Interviewer: The starting design is a 65-residue minibinder against a YbaB/EbfC DNA-binding family protein from Micromonosporaceae.

Target: MAERARRIREAVTVASAELTSEDHAVTVVVGPGGAVRDLQFTSRAARYTGAELGALVVRTIREATGLLQRDLAETLAEITGRRDAAPFAPLPTPAQLRAELDRDAGTPR

Starting binder: MSKEKKEMEIEITRGDALQLVQALRGMSSPNARAFYRSIREALARALDDGDDDATVRVRFEIPLN

Predicted structure:
């Protein structure tokens, strides 16, 4: 039990996914809980309008997070022997994040 | 060393900006921290009316080379 729990914790801790957008303008690395560990832009990003690049960044992060969650779920299923052990928690809603931002920052500046 | 940078301004919805702030809180690199800070600044400038479909403008720098 302690050994399996350690393997689960290690798998979650080291989980990451890297995704580069189709046009190589944006590369993201995400980690546990959908945390964004790195975000890189290339000069190709300058070819987009602000609206286009914004959509690209959001999509790239969401896709990387989805890949991470799928990969982690498969790893956890192998460790536990059960498919329902997946950490398939959705991202918080905008309302939930707004509440967290108000509590976490005290004053959003 | 010939490093050129350009300031870009992206447009995302307020709802997406709020979700990205949560995703970036666990930031581990200077680039991710800078982007997180830029999003927080953009949210602070936006009117606090709760419209998740409203556009938020986030300023940051990208390399040109």
């Amino acid at each position: 039990m302690a050994e399996r729990a350690r393997r689960i914790r290690e798998a979650v801790t080291v989980a990451s996914a890297e995704l580069t957008s189709e046009d190589h303008a944006v590369t993201v690395v995400v980690g546990p809980g959908g945390a964004v560990r790195d975000l890189q832009f290339t000069s190709r990003a300058a070819r987009y309008t602000g609206a286009e690049l914004g959509a690209l960044v959001v999509r790239t992060i969401r896709e990387a997070t989805g890949l991470l969650q799928r990969d982690l779920a498969e790893t956890l299923a192998e460790i536990t022997g059960r498919r329902d052990a997946a950490p398939f928690a959705p991202l918080p809603t905008p309302a939930q994040l707004r509440a967290e931002l108000d509590r976490d920052a005290g004053t959003p500046r | 060393m010939s490093k050129e940078k350009k300031e870009m301004e992206i447009e995302i919805t307020r709802g997406d900006a709020l979700q990205l702030v949560q995703a970036l809180r666990g930031m581990s690199s200077p680039n991710a921290r800078a982007f997180y800070r830029s999003i927080r600044e953009a949210l602070a400038r936006a009117l606090d009316d709760g419209d998740d479909d409203a556009t938020v403008r986030v300023r940051f720098e990208i390399p040109l080379n």

How does it sit?

Designer: The binder's first strand lies along the target helix carrying Gly50 and Gly54, and its first helix reaches target Val58, Arg62 and Val36. Its second helix and second strand meet the target strand around Leu39 and Phe41. All structures and binding effects here are computed from models, not measured. The best design so far serves as the template for each variant.

Interviewer: Binder Pro63, in the closing loop, rests on target Phe41 and Thr42 and makes a backbone hydrogen bond with Ser43. What does Pro63Phe do?

Designer: It is predicted to impair binding. No reliable pose emerges, possibly because the loop loses proline's rigidity.

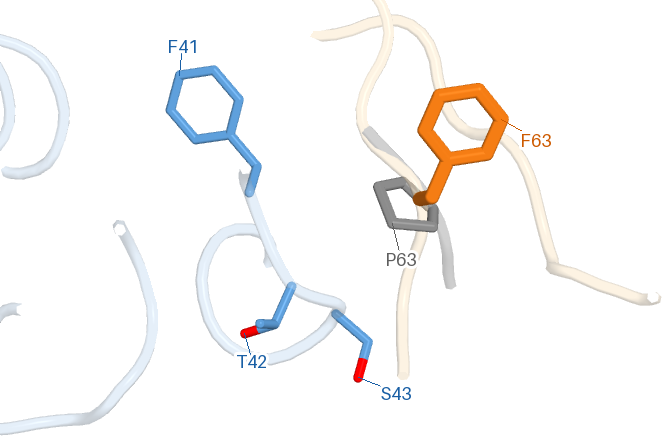
Pro63Phe overlaid on the template's pose by target Phe41, Thr42 and Ser43, with the old side chain gray, the new one orange and target residues blue. Only one of the repeated predictions is pictured each time, with dashes for its possible hydrogen bonds; a bond that most other predictions lack is treated as absent in the text.

Interviewer: And a larger ring in that spot, Pro63Trp?

Designer: It comes out behind in the prediction, with its placement uncertain. Extra aromatic surface apparently cannot replace proline.

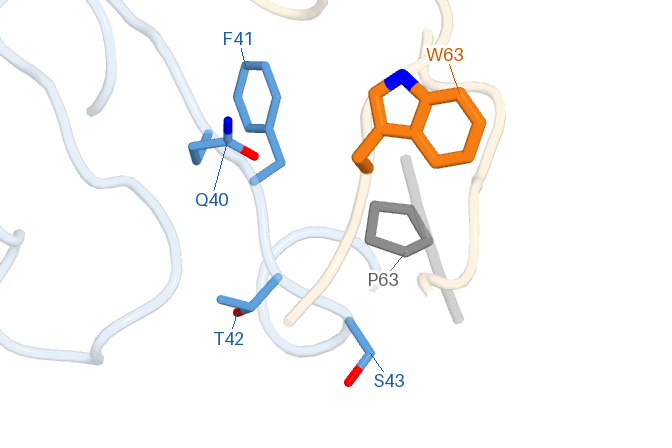
Pro63Trp overlaid on the template's pose near target Gln40 to Ser43.

Interviewer: What about a charge there, Pro63Glu?

Designer: That too is predicted to impair binding, without a dependable pose. Such different replacements suggest that proline's backbone constraint matters.

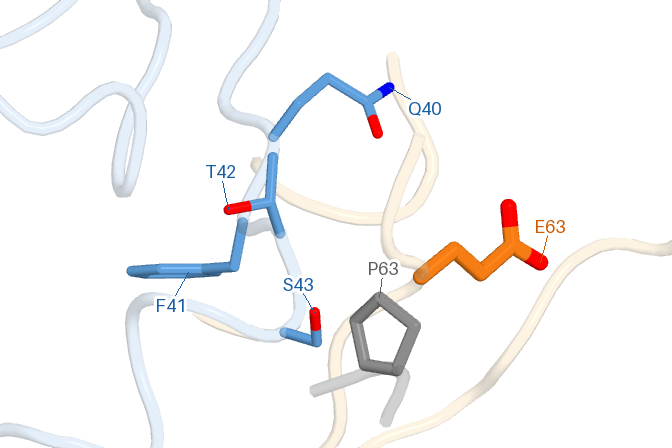
Pro63Glu overlaid on the template's pose beside target Phe41 and Thr42.

Interviewer: Ala23, in the binder's first helix, forms a backbone hydrogen bond with target Val36. How does Ala23Phe + Pro63Gln fare?

Designer: The pair falls behind in the prediction and cannot be placed with confidence. Phenylalanine might crowd that close approach, but losing proline could be enough.

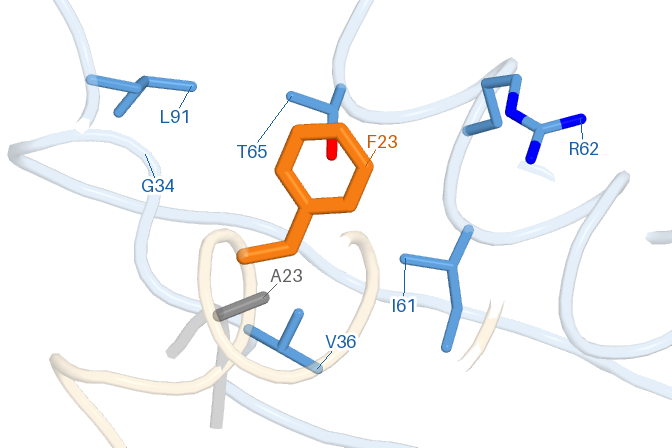
Ala23Phe near target Gly34, Val36 and Ile61.

Interviewer: Ile62, on the binder's second strand, touches target Phe41, Ala45 and Ala46. What about Ile62Tyr?

Designer: Predicted binding weakens, and the pose is unresolved. A large ring with a hydroxyl may fit this nonpolar patch poorly.

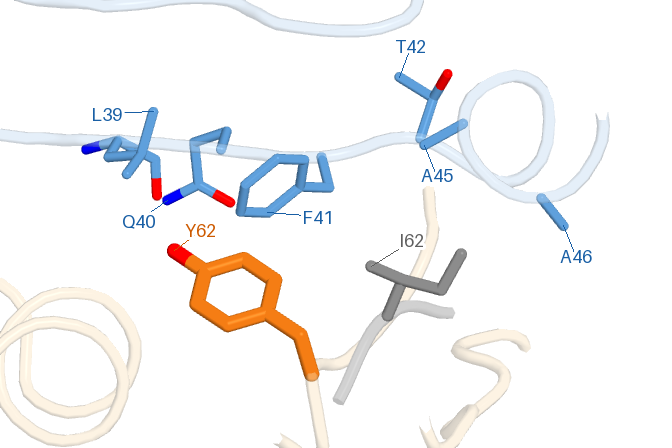
Ile62Tyr overlaid on the template's pose by target Phe41, Ala45 and Ala46.

Interviewer: Binder Asp16, in the first helix, meets target Val58 and forms a salt bridge with Arg62. And Asp16Val?

Designer: It is predicted to impair binding. There is no trustworthy pose, but valine cannot pair with arginine's charge, which is the likely cost.

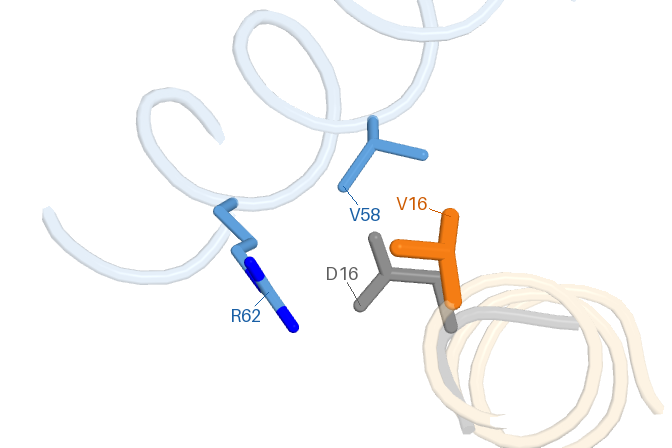
Asp16Val overlaid on the template's pose by target Val58 and Arg62.

Interviewer: Met8, on the binder's first strand, contacts target Ala46. What happens with Met8Leu?

Designer: It comes out ahead in the prediction and becomes the template. Leucine reaches target Phe41 and Ala45 as well as Ala46, so its branched shape probably fills the patch better. Binder Ile62 gives up both alanines, and Gln19 loses its hydrogen bond to target Arg62.

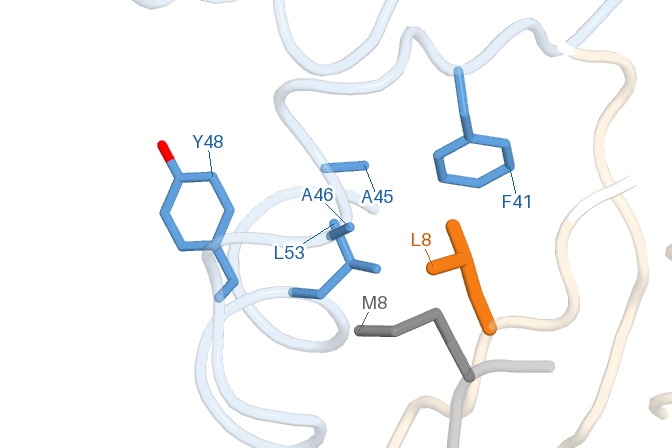
Met8Leu among target Phe41, Ala45, Ala46 and Leu53.

Interviewer: On the same strand, Glu11 touches target Gly50 and Ala51, with a backbone hydrogen bond to Gly50. What about Glu11Ala?

Designer: This is predicted to improve binding and is carried forward. Alanine keeps the bond and the packing at Gly50, though it leaves Ala51. Perhaps glutamate's charge was a burden against these uncharged residues.

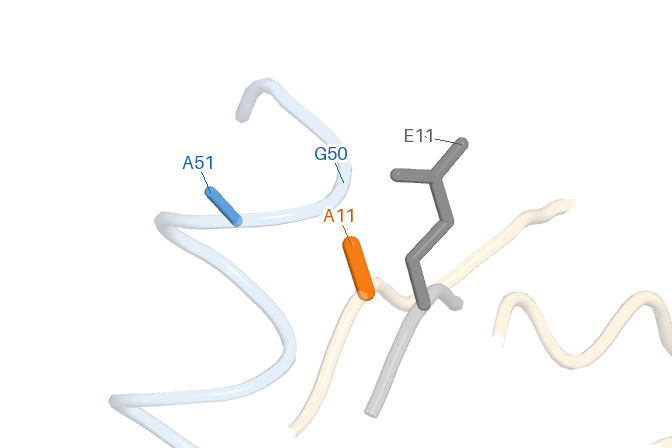
Glu11Ala beside target Gly50 and Ala51.

Interviewer: In the loop between the binder's helices, Ser28 lies against target Arg37, while Ser29 hydrogen-bonds to Asp38 and the Arg37 backbone. What does Ser28Glu + Ser29Leu do?

Designer: It lands far behind in the prediction. Glu28 finds no stable partner, and Leu29 touches target Asp38 but makes neither hydrogen bond. Losing those bonds is a plausible cause, though the mutations cannot be separated.

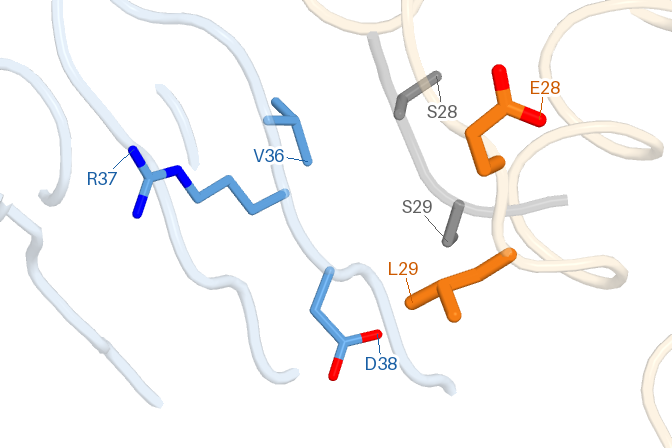
Ser28Glu + Ser29Leu by target Val36, Arg37 and Asp38.

Interviewer: Binder Leu18, in the first helix, contacts target Leu97 and Leu101. Binder Arg40, in the second, only grazes the target's tail. How about Leu18Gln + Arg40Lys?

Designer: Together they are predicted to impair binding. Neither new residue holds a contact, the pose shifts, and binder Gln22 leaves target Pro92 and Leu97. Polar glutamine may suit the leucines poorly, but lysine could contribute.

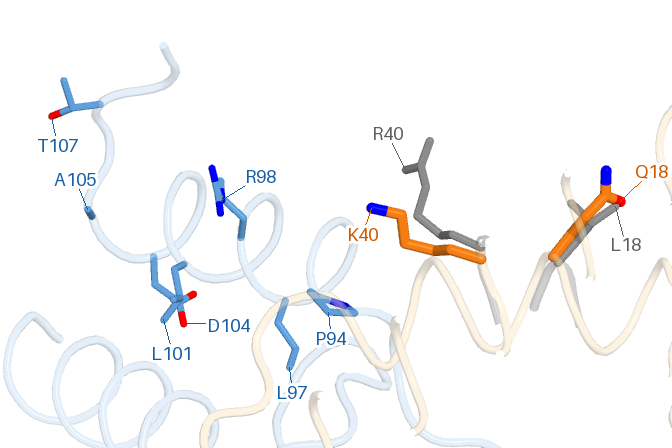
Leu18Gln + Arg40Lys near target Leu97, Leu101 and Asp104.

Interviewer: The binder's Glu9, on the first strand, brushes target Gly50 and Leu53, and its helical Gln22 rests on Pro92 and Leu97. And Glu9Ala + Gln22Ile?

Designer: Predicted binding drops sharply, with no convincing pose. Isoleucine's branching near the backbone may suit the helix less well, but the contacts cannot show which mutation is responsible.

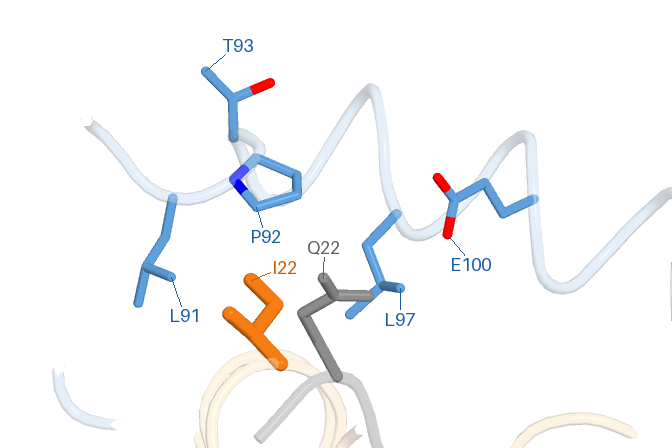
Gln22Ile near target Pro92, Leu97 and Glu100.

Interviewer: Phe35, in the binder's second helix, sits against target Leu39 and Phe41. What about Phe35Leu?

Designer: It is predicted to improve binding, so it joins the template. Leucine keeps only Leu39. Meanwhile, binder Met27 settles onto target Ala35, Val36 and Arg37, as Ser28 loses its Arg37 contact and Ser29 its backbone bond there. The smaller side chain may let this region seat differently.

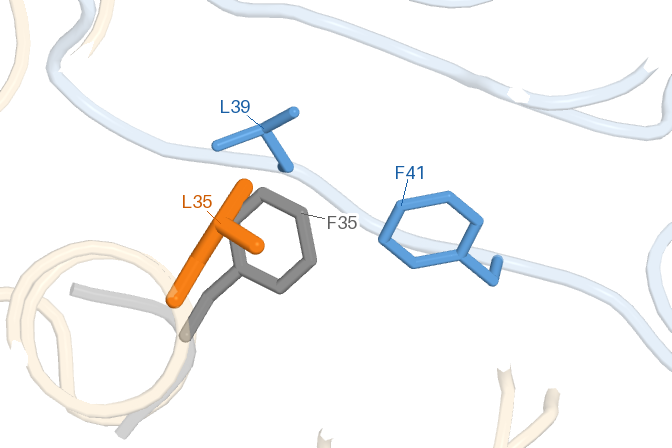
Phe35Leu beside target Leu39 and Phe41.

Interviewer: Ile12, on the binder's first strand, covers target Gly54. How does Ile12Val do?

Designer: It comes out behind in the prediction. Valine still covers Gly54 and binder Leu20 gains target Val58, but Ala23, Met27 and Leu35 lose packing on target Val36, Ala35 and Leu39, respectively. The cost seems to arise away from the mutation.

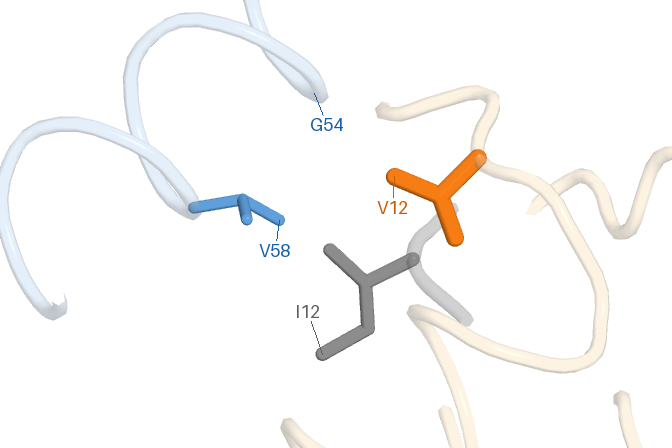
Ile12Val near target Gly54 and Val58.

Interviewer: What about Ile12Val + Met27Gln, which also replaces the loop methionine lying on target Ala35, Val36 and Arg37?

Designer: This pair comes out ahead in the prediction, and both mutations enter the template. Val12 stays on target Gly54, and Gln27 keeps Val36 and Arg37. Since valine alone fell behind, glutamine appears to make the difference, at least alongside valine. Its amide may suit the polar surroundings of Arg37, though no new hydrogen bond appears.

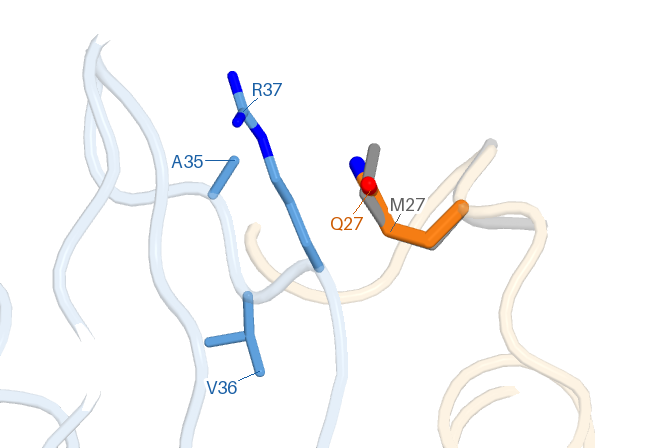
Met27Gln against target Ala35, Val36 and Arg37.

Interviewer: Binder Pro63 now only skims target Phe41. What does Pro63Glu do in this template?

Designer: It is again predicted to impair binding. Glutamate makes no lasting contact, and binder Ala23, Gln27 and Leu35 lose packing along the target strand. That fits a role for proline in shaping the binder.

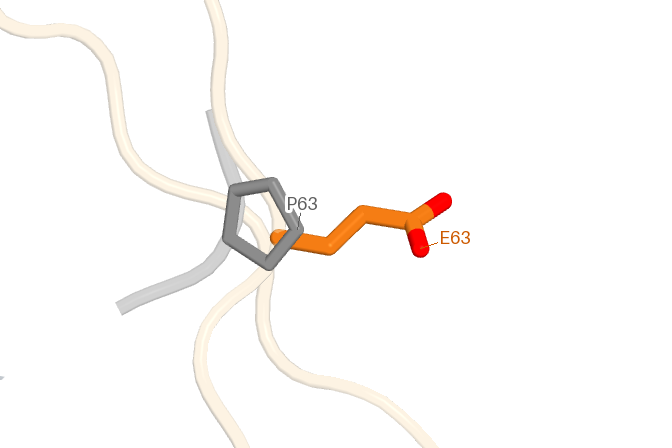
Pro63Glu with the template overlaid on the variant's pose and no target residue close enough to draw.

Interviewer: Ile10, on the binder's first strand, touches target Leu53 and Gly54. And Ile10Leu?

Designer: The prediction is about level, so the template stays. Leucine keeps Leu53 and loses Gly54, suggesting some tolerance in hydrophobic shape.

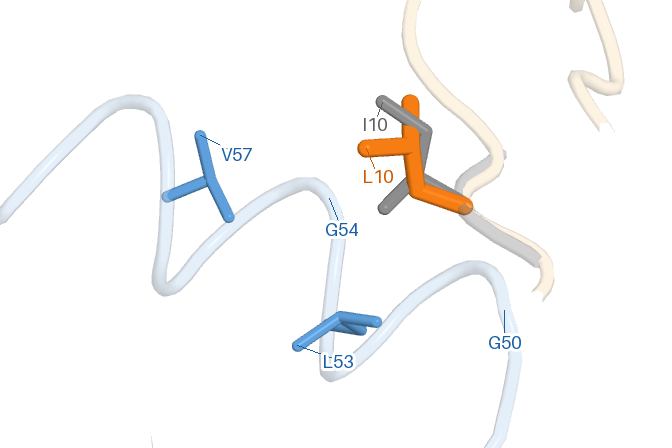
Ile10Leu near target Leu53, Gly54 and Val57, with the template overlaid on the variant's pose.

Interviewer: Binder Ala11 has its packing and backbone bond at target Gly50. What about Ala11Trp?

Designer: Predicted binding is essentially unchanged, and alanine stays. Tryptophan retains both interactions and adds target Ala51. Room is apparently available, but filling it brings little.

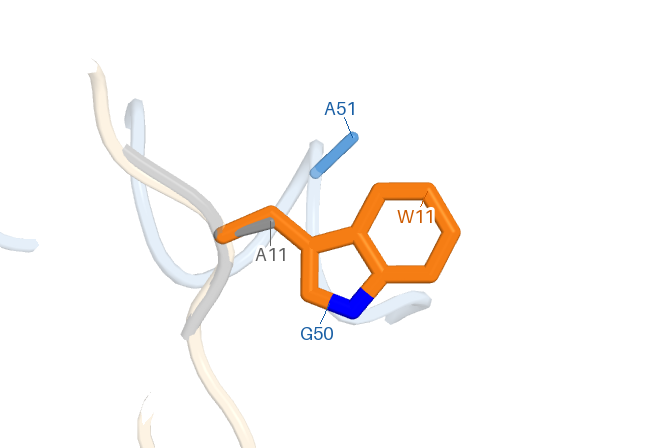
Ala11Trp by target Gly50 and Ala51, with the template overlaid on the variant's pose.

Interviewer: Which design is best overall?

Designer: The one carrying Met8Leu + Glu11Ala + Ile12Val + Met27Gln + Phe35Leu. It comes out far ahead of the start in the prediction, with a confidently modelled interface.

Final binder: MSKEKKELEIAVTRGDALQLVQALRGQSSPNARALYRSIREALARALDDGDDDATVRVRFEIPLN

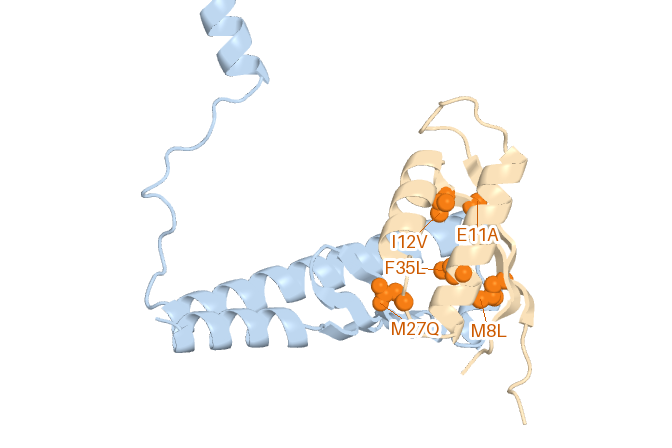
The final complex, with the target pale blue, the binder pale orange and side chains that differ from the start as orange spheres.

Interviewer: So what does this target want from a binder?

Designer: The predictions favor moderately sized hydrophobic side chains: binder Leu8 and Ile62 around target Phe41, where Phe60 also packs, Leu35 on target Leu39, and isoleucine or leucine at position 10 on target Leu53. Binder position 11 bonds to target Gly50 through its backbone and does well uncharged, whether small or large. Val12 covers target Gly54, but is favored only together with Gln27.

Polar contacts complete the modelled interface. Binder Asp16 and Gln19 engage target Arg62, Ser29 bonds to target Asp38, and Ala23, Asn31 and Asn65 bond to the backbone of the target strand.

The predictions argue against replacing binder Pro63, removing the charge at 16 or putting tyrosine at 62. They also favor leaving the serine loop and the binder's Leu18 and Gln22 alone, though that evidence comes only from paired mutations.